Q: The target is a PepSY domain-containing protein, with this sequence: MRVTRLPLLALLAALSLGSPALAGDADHQRARKAVAKGEALPLDVMLQRLAKVAPGEVIDIEFERERGRWVYEFKVLQPDGAIREVEMDAKTAQVLEIEIERP

The starting minibinder is: DDDDDDDDEEYELMRRRLRRMLRRLARRMGKEFSEEVVEEIFEALKKLVDFYYYWFPDPEDLEKAIDRFINAYAKILERQQ

Backbone model:
Amino acid sequence: MRVTRLPLLALLAALSLGSPALAGDADHQRARKAVAKGEALPLDVMLQRLAKVAPGEVIDIEFERERGRWVYEFKVLQPDGAIREVEMDAKTAQVLEIEIERP
Amino acid sequence: DDDDDDDDEEYELMRRRLRRMLRRLARRMGKEFSEEVVEEIFEALKKLVDFYYYWFPDPEDLEKAIDRFINAYAKILERQQ
């Protein structure tokens, strides 16, 4: 699931039936395992690359398996107020897609 | 609420900081934020911290990341309303 459309109130707060704490295999745990297996780069390397293409404050991170590879999706609040969504190949740090949500 | 006291204490610190920011923001905007909003933002913060904590073991760096997140969310809240 790589859709993280989070205007702050888009998700019903306590009533999302699809998020039972996802016991055990949260995205960050899957990312750590992928790095240990050599299938993804460490997050700090990914964040360094991200800063070059989307400067600002990271407000969301997702880690998903897509078409046989690991993908990070970042949302970055830029200094001008726009939110940039950056999709990156987790093994190579290649930027796959950039979308901008402007007011 | 389980056996992991250090995690519970750190999460409570994050929640307290978030509430303090939201109170200050609410006063500036003339609004109040419901507990549902507080919990939604806290879950987003927790998700971010869970990613960062393994890679940034210095507690001061993690605290700065929390402060940056909270400030960024304050800007988002001001834009949406």
């Amino acid at each position: 699931m790589r859709v993280t459309r989070l205007p702050l109130l888009a998700l019903l707060a306590a009533l999302s039936l699809g998020s039972p704490a996802l016991a055990g295999d949260a995205d960050h745990q899957r990312a750590r395992k992928a790095v240990a297996k050599g299938e993804a780069l460490p997050l700090d390397v990914m964040l360094q690359r991200l800063a070059k293409v989307a400067p600002g404050e990271v407000i969301d991170i997702e880690f998903e398996r897509e078409r046989g590879r690991w993908v990070y999706e970042f949302k970055v609040l830029q200094p001008d107020g726009a939110i940039r969504e950056v999709e990156m190949d987790a093994k190579t740090a290649q930027v796959l897609e950039i979308e901008i949500e402007r007011p | 609420d389980d056996d992991d006291d250090d995690d519970d204490e750190e999460y409570e610190l994050m929640r307290r900081r978030l509430r303090r920011m939201l109170r200050r923001l609410a006063r500036r905007m003339g609004k109040e934020f419901s507990e549902e909003v507080v919990e939604e933002i806290f879950e987003a913060l927790k998700k971010l911290v869970d990613f960062y904590y393994y890679w940034f073991p210095d507690p001061e760096d993690l605290e700065k990341a929390i402060d940056r997140f909270i400030n960024a969310y304050a800007k988002i809240l001001e834009r949406q309303q």

A: All structures and binding outcomes here are computed predictions rather than measurements.

Q: The first step changes the binder by Ala44→Lys + Phe69→Lys. Ala44 has no steady contact, and Phe69 rests on target Ile59. What happens?

A: The pair is predicted to be advantageous and becomes the parent. The pose shifts: Lys69 forms a salt bridge with target Glu57 and a hydrogen bond to the target's Val58 backbone, while Lys44 grazes target Asp60. Binder Leu48 and Tyr73 now reach target Ile59. Positive charge probably suits this acidic strand.

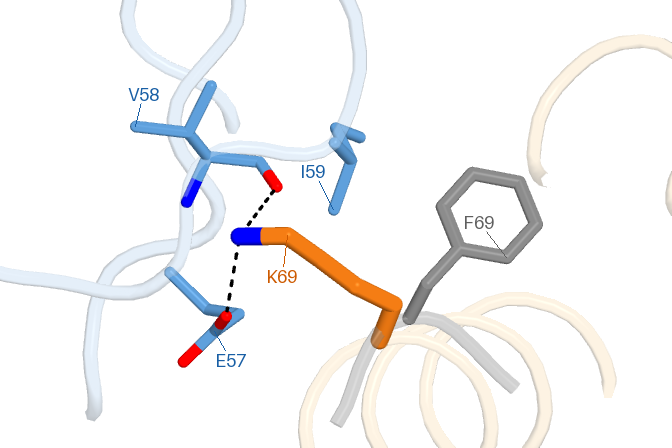
Phe69→Lys beside target Glu57, Val58 and Ile59, with the old side chain gray, the new orange and the target blue. Only one of the repeated predictions is pictured each time, with dashes for its possible hydrogen bonds; the text follows the consensus of the predictions, so the two can differ.

Q: What about Glu36→Ser + Phe51→Tyr? Glu36 makes no contact, while Phe51 nestles among target Asp27, His28, Leu43, Ile61, Phe63 and Tyr72.

A: It is tolerated in silico, and the parent stays. In a shifted pose, Tyr51 keeps most of that packing, loses target Tyr72 and hydrogen-bonds to the target's Phe63 backbone. The ring seems to do much the same job.

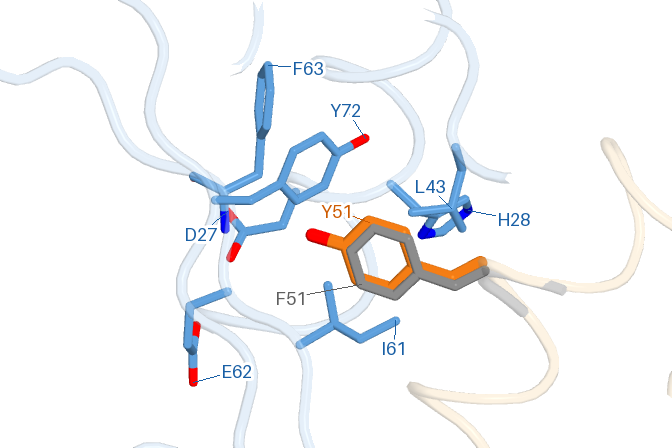
Phe51→Tyr among target Asp27, His28, Leu43, Ile61 and Phe63.

Q: Next is Leu48→Phe + Phe51→Asn + Lys69→Asn + Ala72→Met. Leu48 lies along target Ile59, Asp60 and Ile61, Phe51 fills its pocket, and Lys69 and Ala72 meet target Glu57.

A: This is predicted to be severely damaging and is dropped. The binder docks differently. Asn51 leaves the pocket for target Asp60 and Ile61, Phe48 keeps only target Ile59, and Asn69 lacks the salt bridge. Met72's wider contacts apparently cannot compensate.

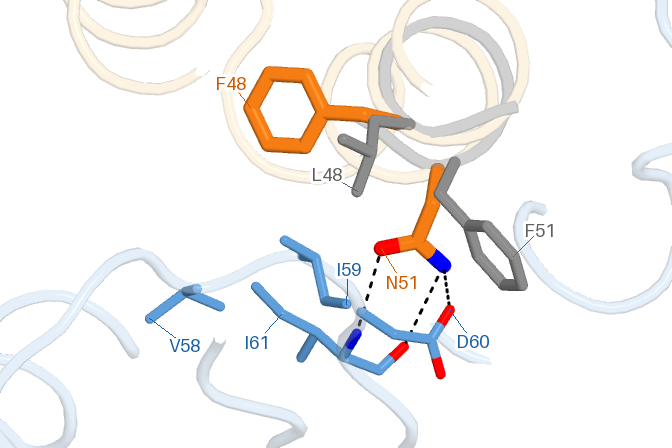
Phe51→Asn and Leu48→Phe near target Ile59, Asp60 and Ile61, with the old binder overlaid on the new pose.

Q: And Tyr54→Asp + Arg79→Gln, where Tyr54 leans on target Arg32 and Arg79 on target Gly81?

A: Predicted binding hardly moves, so the parent stands. Asp54 only brushes target His28 and Arg32, while Gln79 hydrogen-bonds to the target's Gly81 backbone. Small gains and losses may cancel.

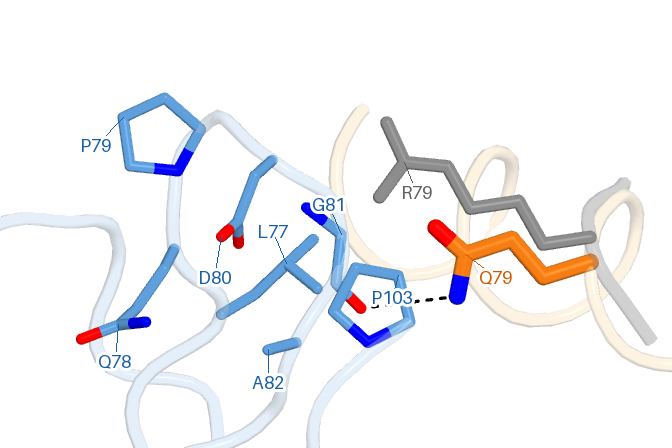
Arg79→Gln near target Gly81 and Pro103.

Q: How does Lys47→Leu + Asp50→Glu + Tyr54→Glu + Ala72→Gly fare? Lys47 forms salt bridges with target Asp60 and Glu62; the others touch target His28, Arg32 and Glu57, respectively.

A: It underperforms badly in silico and is discarded. No reliable pose emerges. Losing Lys47's charge is a plausible cause, and glycine may weaken the third helix, but neither is isolated.

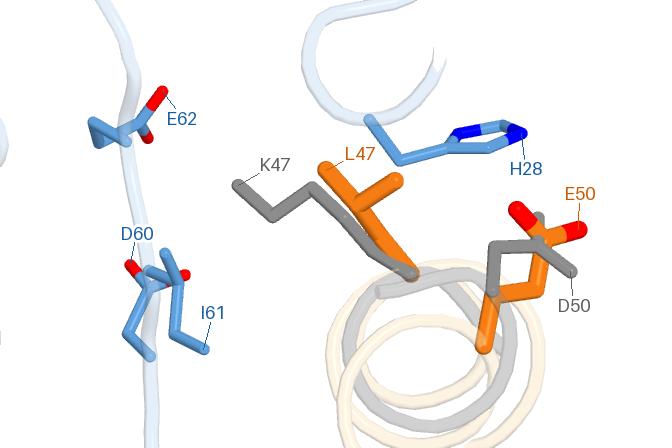
Lys47→Leu and Asp50→Glu, overlaid on the parent's pose, near target His28, Asp60 and Glu62.

Q: Consider Leu48→Ile + Tyr52→Phe. Leu48 covers the target strand from Ile59 to Ile61, and Tyr52 touches target Leu47 and Ile61.

A: The pair is predicted to diminish binding sharply and is not kept. The pose shifts and both residues lose target Ile61, with Phe52 sitting against target Leu43 and Leu47. Uncovering that hydrophobic strand residue may be the cost.

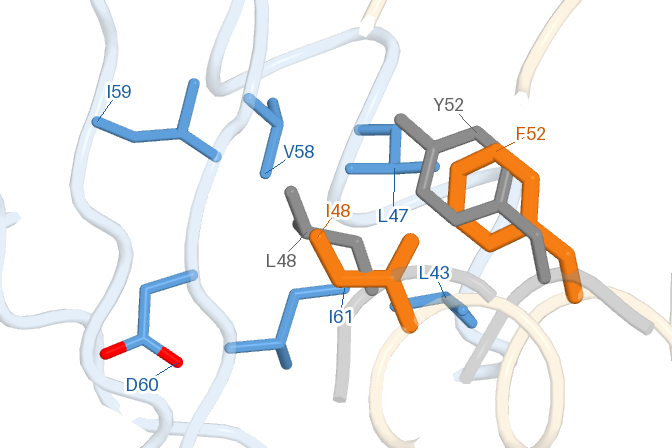
Leu48→Ile and Tyr52→Phe near target Leu43, Leu47 and Ile61.

Q: What of Glu10→Leu + Glu40→Ala + Trp55→Ile + Arg79→Gln? Neither glutamate makes contact. Trp55 spans target Arg32, Val35, Pro42 and Leu43, and Arg79 touches target Gly81.

A: This outperforms the parent in silico and replaces it. The pose shifts, with Ile55 against target Leu43 and Asp44, and Gln79 bonding to the target's Gly81 backbone and touching its Pro103. Binder Lys47 gains target Asp27 but loses target Asp60. Removing negative charge may help against acidic strands, though no single change can be credited.

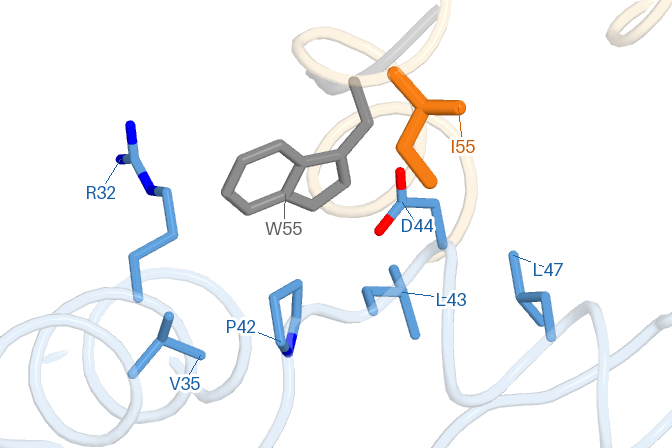
Trp55→Ile near target Val35, Pro42, Leu43 and Asp44.

Q: Now Glu36→Arg + Val37→Ile + Asp50→Asn + Arg68→Ile. Glu36 is free, Val37 touches target Leu12, Asp50 meets target His28, and Arg68 pairs with target Glu57.

A: The prediction is heavily damaging, so the parent remains. The complex cannot be placed with confidence. Isoleucine cannot replace Arg68's salt bridge, which is one possible reason.

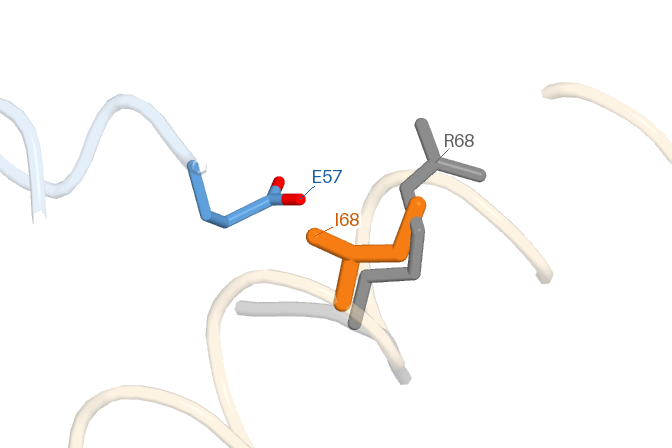
Arg68→Ile, overlaid on the parent's pose, beside target Glu57.

Q: And Asp2→Trp + Leu48→Glu? Asp2 has no steady partner, while Leu48 still covers target Ile59, Asp60 and Ile61.

A: A steep fall in binding is predicted, and the pair is dropped. There is no dependable pose. Glutamate would put negative charge between hydrophobic residues and beside target Asp60, making it the likelier culprit.

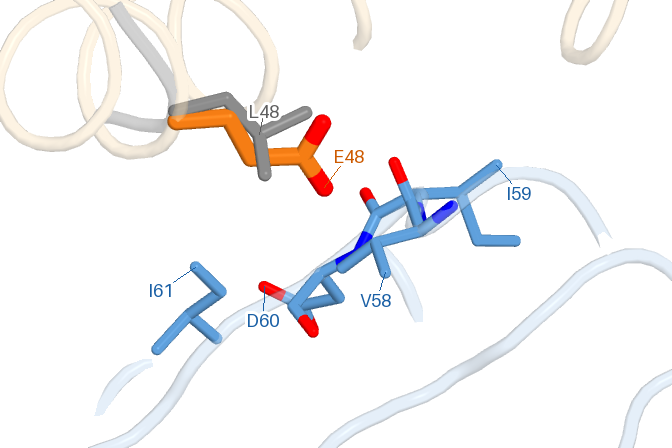
Leu48→Glu, overlaid on the parent's pose, near target Ile59, Asp60 and Ile61.

Q: Neither residue in Ile41→Arg + Leu77→Arg steadily touches the target. How does that go?

A: It falls far below the parent in silico and is set aside. No convincing pose is found, and the contacts do not explain why. The arginines may disturb packing between the binder's own helices.

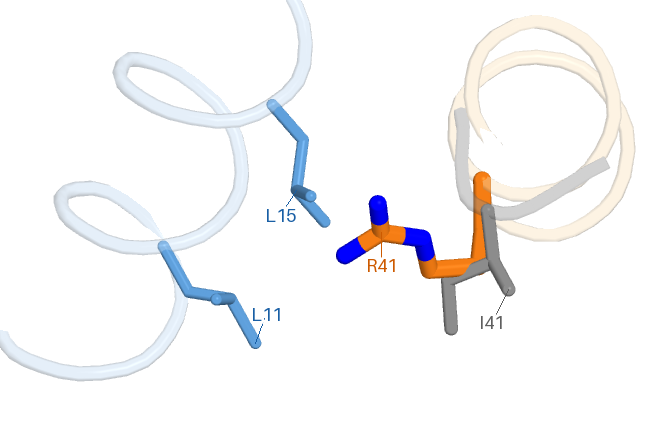
Ile41→Arg, overlaid on the parent's pose, near target Leu11 and Leu15.

Q: What about Tyr54→Asp + Phe56→Ile? Tyr54 now packs against and hydrogen-bonds to target Arg32, and Phe56 has no steady contact.

A: This is predicted to boost binding and becomes the parent. Asp54 forms a salt bridge with target Arg32, while Ile56 stays free. Asp54 barely reached that arginine in the fourth step, so any benefit probably depends on the pose or accompanying changes.

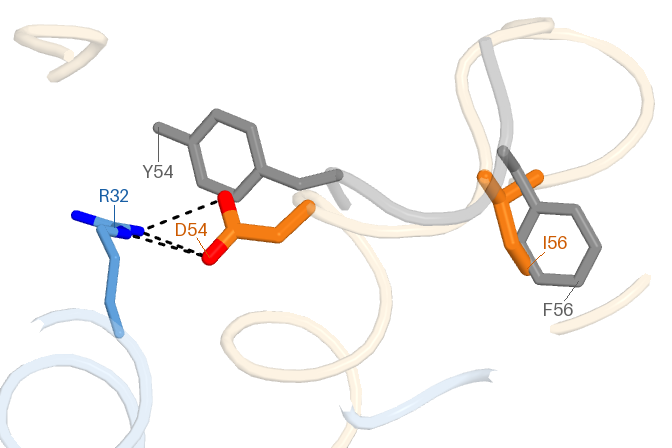
Tyr54→Asp and Phe56→Ile with target Arg32.

Q: Then comes Leu48→Tyr + Phe51→Asn. Leu48 lies on the target's Ile59 strand, and Phe51 contacts target Asp27, His28, Leu43, Ile61 and Tyr72.

A: The pair is predicted to be very damaging and is rejected. The pose becomes uncertain. As in the third step, a bulky ring at 48 accompanies a small polar residue at 51, probably spoiling the central hydrophobic fit.

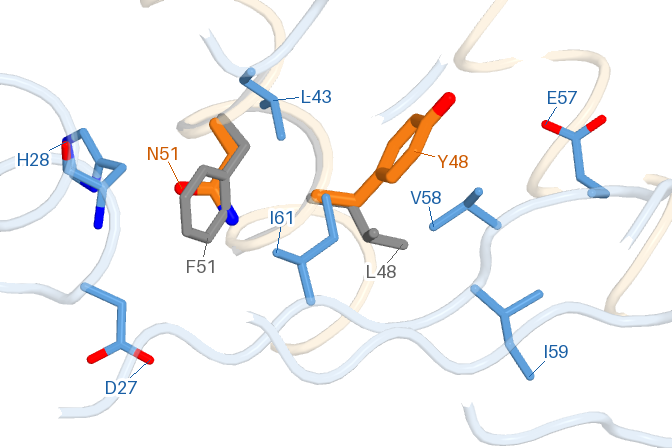
Phe51→Asn and Leu48→Tyr, overlaid on the parent's pose, near target His28, Leu43, Ile59 and Ile61.

Q: How about Met21→Glu + Ile76→Val? Met21 makes no contact; Ile76 touches target Ile59, Leu77 and Ile83.

A: It is predicted to be tolerated, without displacing the parent. Val76 retains only target Leu77, suggesting the other two contacts add little.

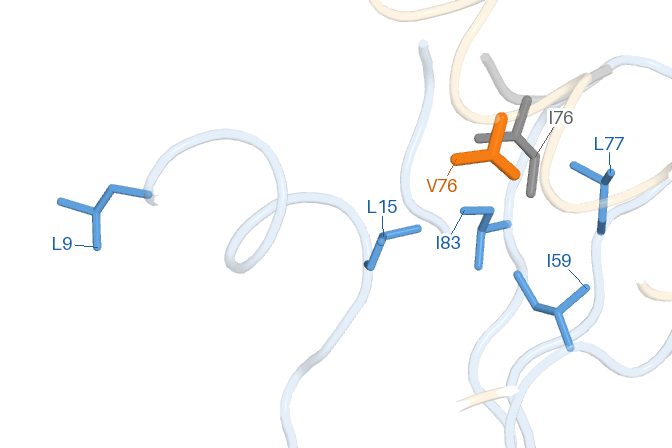
Ile76→Val near target Ile59, Leu77 and Ile83.

Q: And Asp4→Glu + Ile76→Val, with Asp4 making no contact and Ile76 on that same patch?

A: The result is level with the parent in silico, and the parent stays. Glu4 is free and Val76 again holds just target Leu77, supporting the idea that a smaller hydrophobic residue suffices.

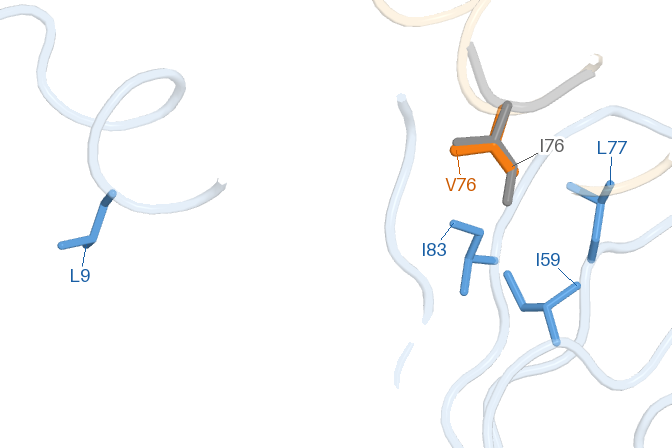
Ile76→Val beside target Ile59, Leu77 and Ile83.

Q: What happens with Val37→Ala + Ile70→Val? Neither has a steady target contact in this parent.

A: It underperforms in silico and is not carried forward. Ala37 touches target Leu8, while binder Lys69 loses its packing on target Val58. Trimming both side chains may loosen the helices' support for the interface.

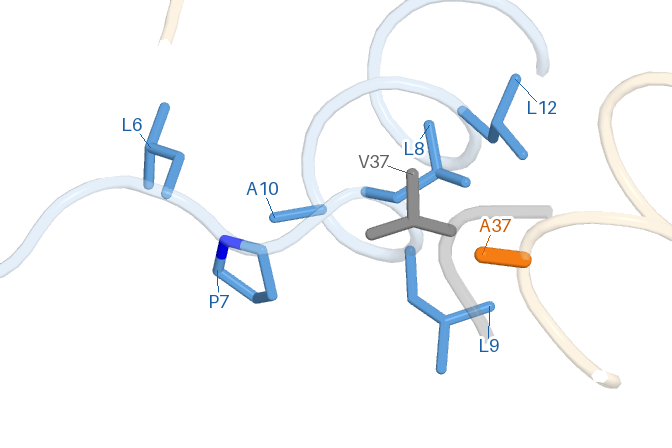
Val37→Ala near target Leu8 and Leu12.

Q: And Leu48→Ile + Leu77→Trp? Leu48 covers target Ile59, Asp60 and Ile61, while binder Leu77 is off the interface.

A: The pair is predicted to be tolerated, leaving the parent in place. In a shifted pose, Ile48 keeps all three contacts and adds target Val58, though binder Lys44 loses its salt bridge to target Asp60. Isoleucine can apparently fit here, which casts suspicion on Tyr52→Phe in the sixth step, although the parents differ.

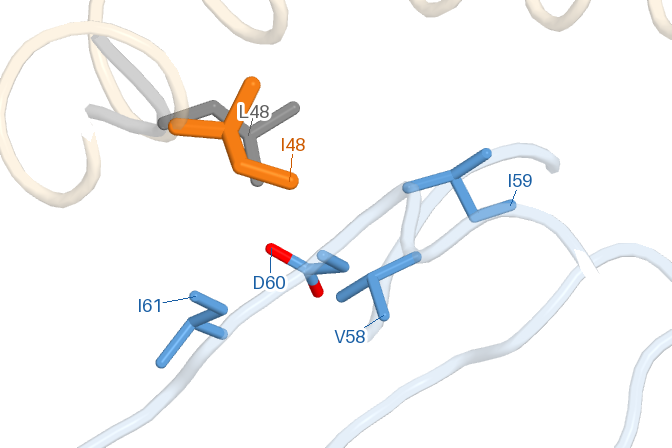
Leu48→Ile along target Val58, Ile59, Asp60 and Ile61.

Q: Which design is best overall?

A: The one from the eleventh step, which far outperforms the start in silico and has a confidently modelled interface. It carries Glu10→Leu + Glu40→Ala + Ala44→Lys + Tyr54→Asp + Trp55→Ile + Phe56→Ile + Phe69→Lys + Arg79→Gln.

Its sequence is: DDDDDDDDELYELMRRRLRRMLRRLARRMGKEFSEEVVEAIFEKLKKLVDFYYDIIPDPEDLEKAIDRKINAYAKILEQQQ

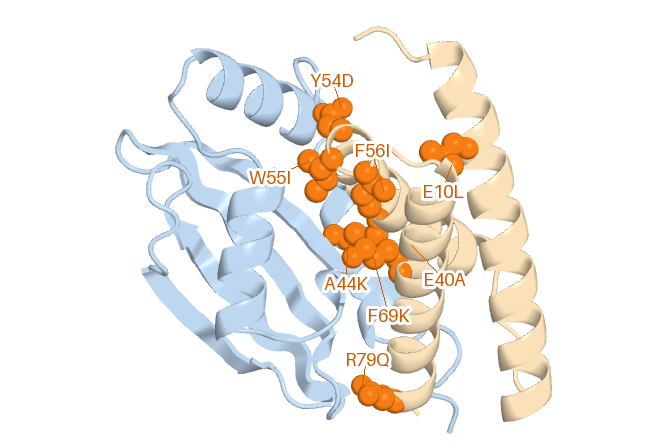
The final complex, with the target pale blue, the binder pale orange and side chains that differ from the start as orange spheres.

Q: What does this target want from a binder?

A: The predictions favor a hydrophobic center: leucine or isoleucine at binder position 48 over target Ile59 and Ile61, and an aromatic ring at 51 between target His28, Leu43 and Ile61, with Tyr52 retained alongside. Around it, they favor positive binder residues: Lys44 for target Asp60, Lys47 for target Asp27 and Glu62, and Arg68 and Lys69 for target Glu57.

At the edges, the preferred binder has Asp54 facing target Arg32, Ile55 on target Leu43, isoleucine or valine at 76 against target Leu77, and Gln79 at the target's Gly81 backbone.

The predictions disfavor variants with charge or large rings at binder position 48, asparagine at 51, or lost positive charges, as well as those that charge or trim hydrophobic residues likely to support the fold. Since every step combines changes, these single-position preferences remain inferences.